User: The target is the damage-inducible protein DinB, from the Bacteroidota/Chlorobiota group.

Target sequence: MDQQRAHYRELFQFDLWSNRQLIKLFEREPSFEHRTACMAFVSHILTVQQIWFHKLIGDAMASELDPWAEYSVEELKLKAKNLHALWLDVIDDEESSLDMECFMSKPDGSSMQMPLWRILHHLIVHGQHHRAQVSQFLMKSGMTHSIADRPLPSDAQMTFTWNS

Starting minibinder: MEKVEELLEKMQRLREEIESGDADPEEIARKLAEIVDIVDDEEKLQELLGGIDDPDVARSVKMRIRFRARYLVRLFKRFVA

Advisor: Every structure and binding effect here is a computed prediction, not a measurement.

User: Would you expect E19→Q with K62→R to help this binder engage the target?

Advisor: Yes, it should help, and this design becomes the current lead. On binder helix 4, K62 only grazes target E95, whereas arginine forms a salt bridge with it. Position 19, on helix 1, stays peripheral, though nearby Q12 gains a backbone hydrogen bond to target A60. The bridge plausibly contributes, but the mutations arrive together.

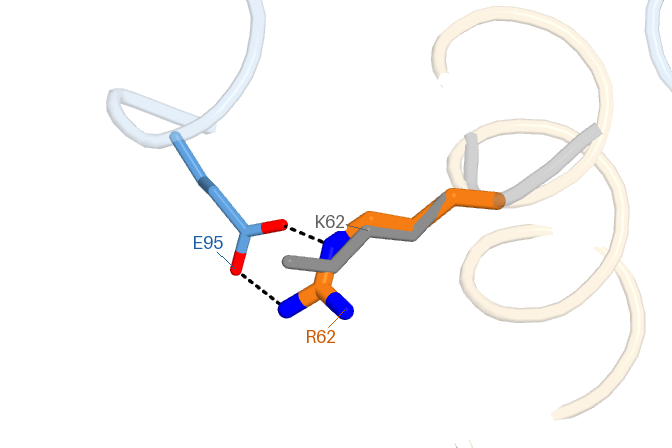
K62→R beside target E95, with the old side chain gray, the new one orange and target residues blue. Here and below, any dashes link polar atoms that lie close in one sampled model; the text follows the consensus of the predictions, so the two can differ.

User: Any binding penalty from Q12→H with R74→K?

Advisor: Yes, a predicted penalty. Histidine loses Q12's hydrogen bond to target A60. On helix 4, R74 touches target A85 and pairs with D89, while the shorter lysine only rests against target L86. Either loss could matter.

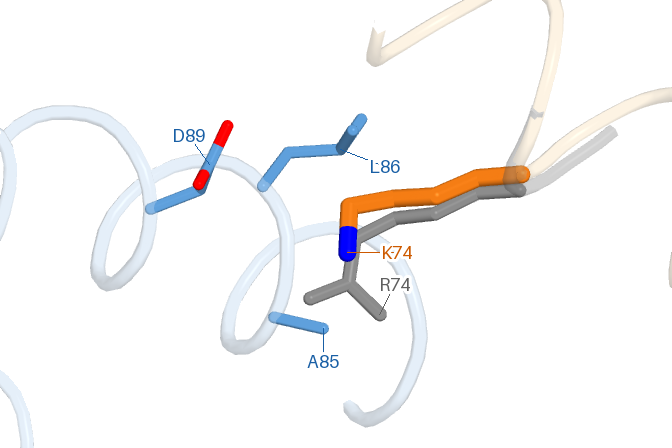
R74→K with target A85, L86 and D89.

User: In which direction does M63→I with R66→H push binding?

Advisor: Sharply downward, in the prediction. M63, on helix 4, lies against target L56, M100 and C102; isoleucine reaches only M100. Histidine trades R66's salt bridges to target D93 and E95 for a hydrogen bond to D93. Both replacements are shorter, so lost reach is a plausible cause.

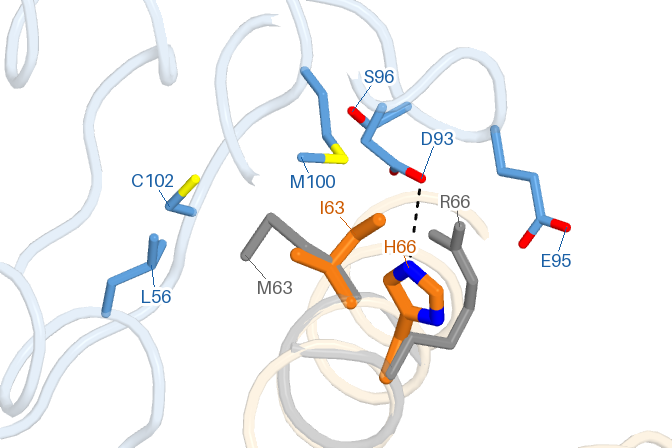
M63→I and R66→H with target L56, D93, E95, M100 and C102.

User: Does S60→K hurt the binder's binding?

Advisor: Yes, it is predicted to hurt. This helix 4 serine hydrogen-bonds to the backbone of F103, on a target strand. Lysine touches target E101 and F103 but loses that bond, and binder D56 and V57 come off F103. A small polar residue seems to fit better.

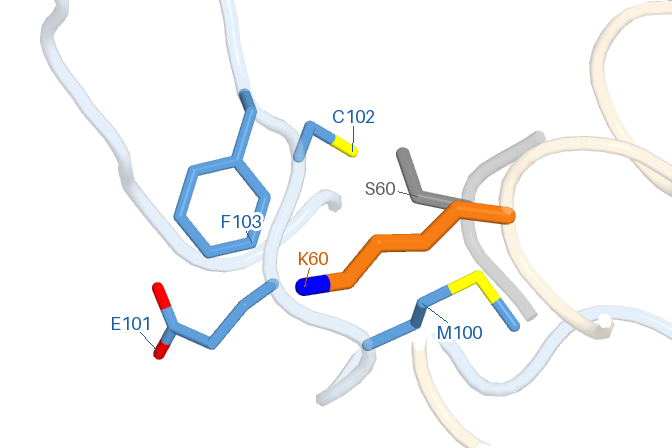
S60→K with target M100, E101, C102 and F103.

User: Characterise the binding outcome of R64→E with R66→N.

Advisor: Severely impaired predicted binding. In the current lead, R64 on helix 4 lies against target I57 and G58 and bonds to F103's backbone, while R66 pairs with target D93 and E95. The variant cannot be placed reliably, so its contacts are unknown. Removing positive charge and adding negative probably suits this acidic surface poorly.

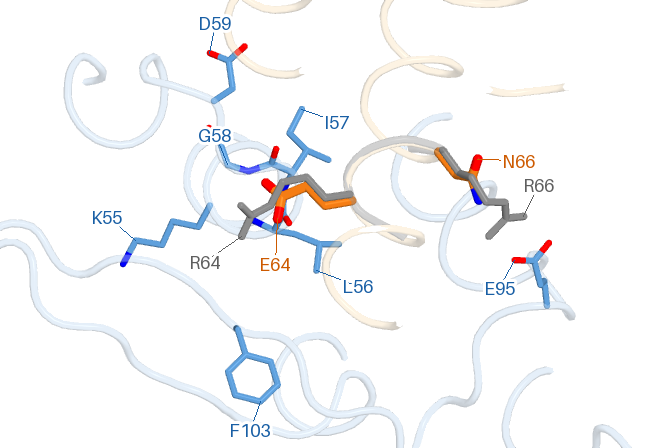
R64→E and R66→N laid onto the earlier pose, near target I57, G58, E95 and F103.

User: Would you expect Q12→M with R62→A to help engagement?

Advisor: No, it should hinder it. Methionine only skims target D59 and A60, without glutamine's hydrogen bond. Alanine cannot pair with target E95, and binder R66 loses its bridge there too. The cost may come from either site.

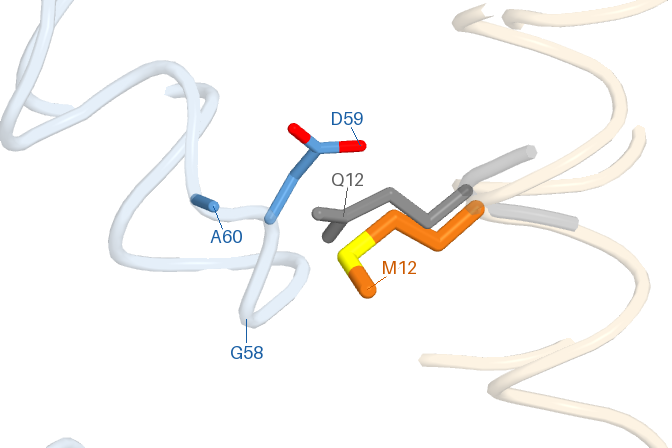
Q12→M with target G58, D59 and A60.

User: Any binding penalty from V57→R with R70→K?

Advisor: None; it's a predicted bonus, and this becomes the current lead. Both sit on helix 4. R57 touches target F103, as valine does. K70 still lies against target D89, but the salt bridge shifts from D89 to D93. Extra positive charge may help, though the contacts don't settle why.

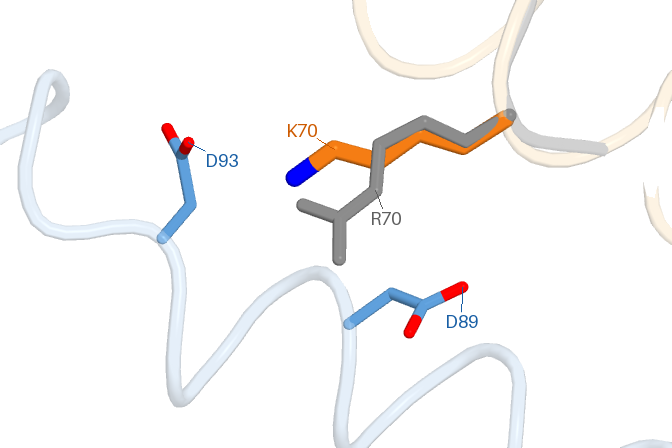
R70→K with target D89 and D93.

User: In which direction does M63→F push binding?

Advisor: Nowhere much; the prediction stays put, as does the current lead. Phenylalanine keeps target L56 and M100, gives up C102 and adds V90 and S96. This largely hydrophobic patch seems to accept a ring without rewarding it.

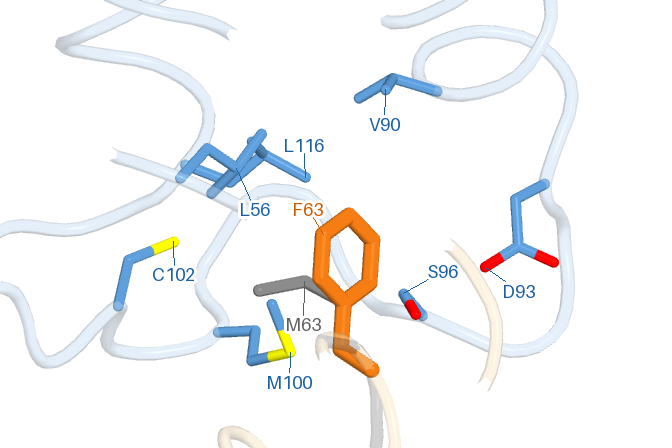
M63→F with target L56, V90, S96, M100 and C102.

User: Does R66→H with F67→K hurt binding?

Advisor: Yes, badly, according to the prediction. Histidine holds no lasting contact, forfeiting the bridges to target D93 and E95. On helix 4, K67 keeps phenylalanine's contacts with target L56 and V90 and pairs with D93, while binder K70 loses that bridge. Placing a charge against hydrophobic residues may compound the loss of R66.

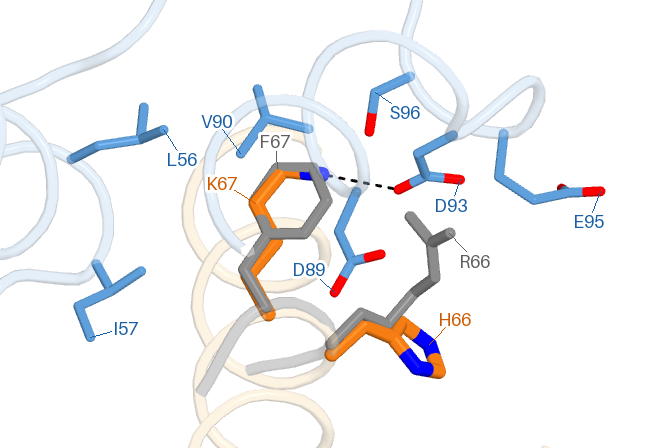
R66→H and F67→K with target L56, V90, D93 and E95.

User: Characterise the binding outcome of D56→I with M63→W.

Advisor: Essentially unchanged predicted binding, so neither is kept. On helix 4, isoleucine adds target E101 to aspartate's contact with F103. Tryptophan keeps target L56 and M100 and hydrogen-bonds to D93, but binder R66 loses its bridge to D93. Gains and losses may cancel.

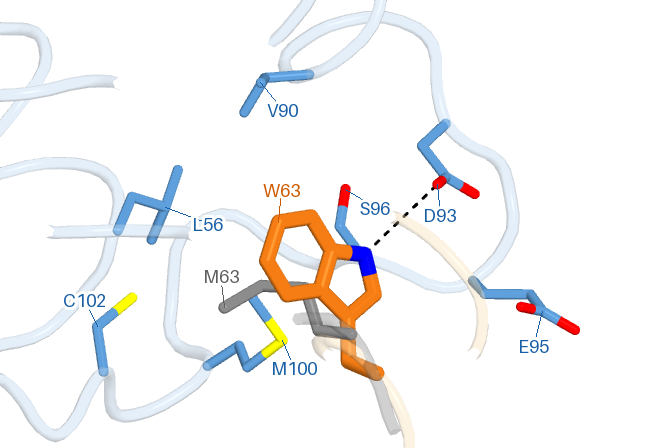
M63→W with target L56, D93, E95, S96 and M100.

User: Would you expect R15→A with R68→N to help engagement?

Advisor: No, predicted engagement seems unaffected, and the current lead stands. On helix 1, alanine gives up R15's salt bridge to target D59 and contact with M61. On helix 4, N68 keeps arginine's backbone hydrogen bond to target I57 but not G58. Those lost contacts appear dispensable.

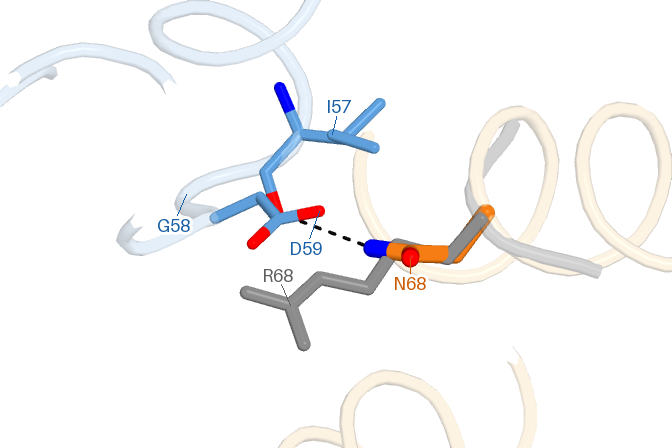
R68→N with target I57, G58 and D59.

User: Any binding penalty from Q12→E with F67→L?

Advisor: None predicted, and no bonus either, so neither is kept. Glutamate retains the bond to target A60, although it puts a like charge beside D59. Leucine keeps target L56 and V90 and swaps D93 for I57, suggesting that position 67 needs no aromatic ring.

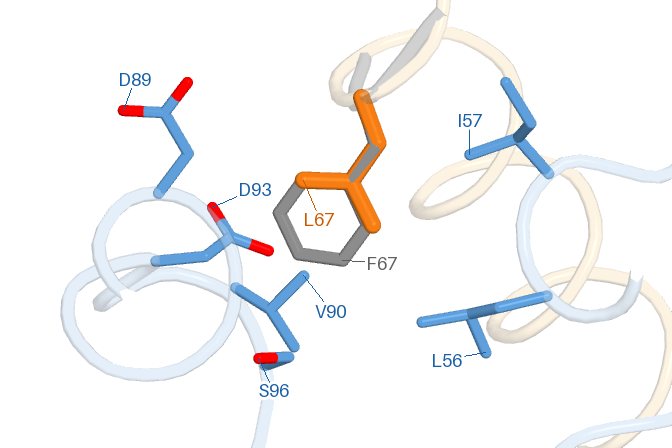
F67→L with target L56, I57, V90 and D93.

User: In which direction does R64→Y with Y71→N push binding?

Advisor: Steeply downward, as modelled. Y64 keeps the backbone bond to target F103, adds one to L56 and spreads along M100 to F103. Y71, on helix 4, nestles among target F53, H54, I57 and L86 and hydrogen-bonds to H54; asparagine merely brushes I57. Vacating that patch is the likelier cause, though it isn't isolated.

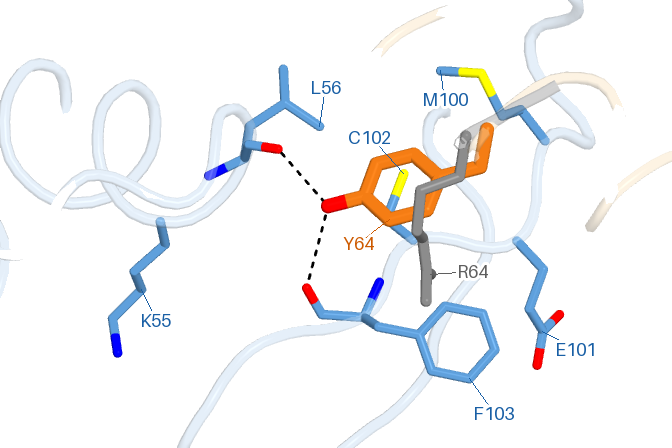
R64→Y with target L56 and M100 to F103, the old binder laid onto the new pose.

User: Does F67→I hurt binding?

Advisor: No, it is predicted to help, and this becomes the current lead. Isoleucine keeps target V90 and D93 and exchanges L56 for F53 and I57. Binder R64 gains a backbone bond to target L56, though K70 loses its bridge to D93. The compact, branched shape may fit this hydrophobic patch better than the ring.

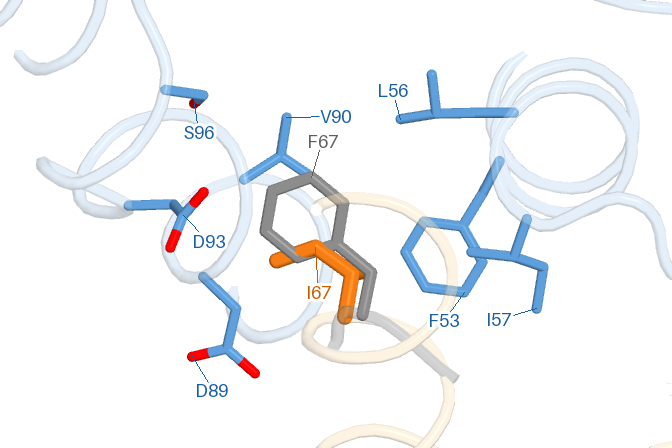
F67→I with target F53, L56, I57, V90 and D93.

User: Characterise the binding outcome of R74→P.

Advisor: Greatly impaired predicted binding. Proline loses arginine's contact with target A85 and its salt bridge to D89, with nothing stable in their place. Lacking a backbone NH, it may also distort helix 4.

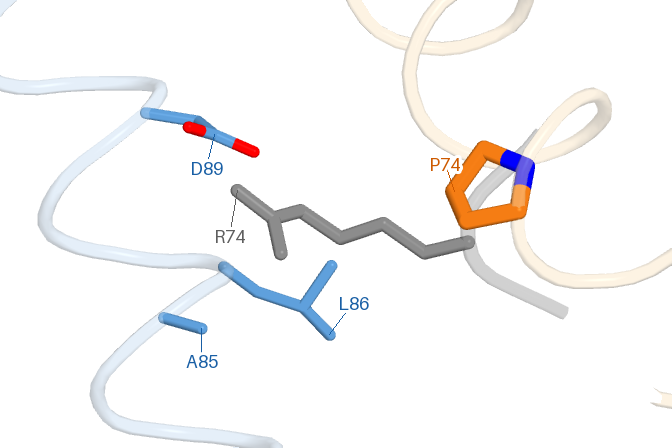
R74→P with target A85, L86 and D89.

User: Would you expect R64→M with R68→K to help engagement?

Advisor: No, predicted engagement is about the same, so neither is kept. Methionine still lies against target I57 and G58, without arginine's backbone bonds to L56 and F103. Lysine keeps the salt bridge that R68 now makes with target D59 but drops the bond to I57. Packing may matter more here than those hydrogen bonds.

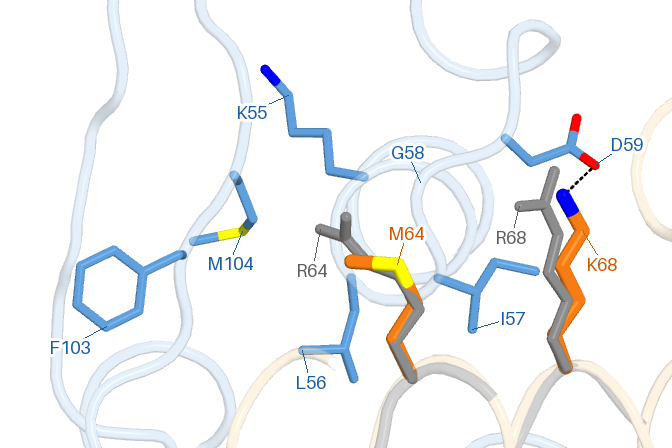
R64→M and R68→K with target L56, I57, G58, D59 and F103.

User: Which design is best overall?

Advisor: The one carrying E19→Q, V57→R, K62→R, F67→I and R70→K. Its predicted binding is far better than the starting design's, and its interface is modelled with confidence.

Final sequence: MEKVEELLEKMQRLREEIQSGDADPEEIARKLAEIVDIVDDEEKLQELLGGIDDPDRARSVRMRIRIRAKYLVRLFKRFVA

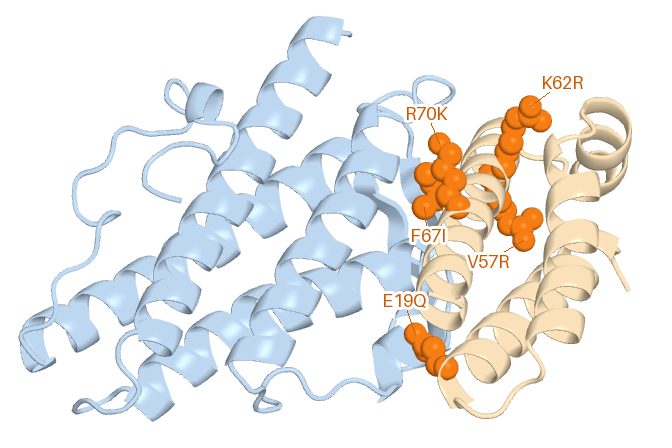
The final complex, target pale blue and binder pale orange, with side chains that differ from the start as orange spheres.

User: What does this target want from a binder?

Advisor: The predictions favor hydrophobic side chains along helix 4, flanked by positive charges. Isoleucine at binder position 67 and tyrosine at 71 cover the patch around target F53, I57, L86 and V90. Position 63 takes methionine or an aromatic against target L56 and M100, and a small serine at 60 bonds to target F103's backbone.

Arginines at binder 62, 66 and 74 meet target E95, D93 and D89. Every design replacing R66 fares far worse in the predictions, although each carries another mutation. R57 and K70 are favored as a pair. On helix 1, glutamine or glutamate at 12 keeps the bond to target A60. Binder positions 15, 56 and 68 appear tolerant, and 64 accepts methionine.

The predictions argue against lysine at 60 and proline at 74. With less certainty, since these come in pairs, they also disfavor shortening the arginines at 62, 66 and 74, isoleucine at 63, glutamate at 64, lysine at 67 and a small polar residue at 71.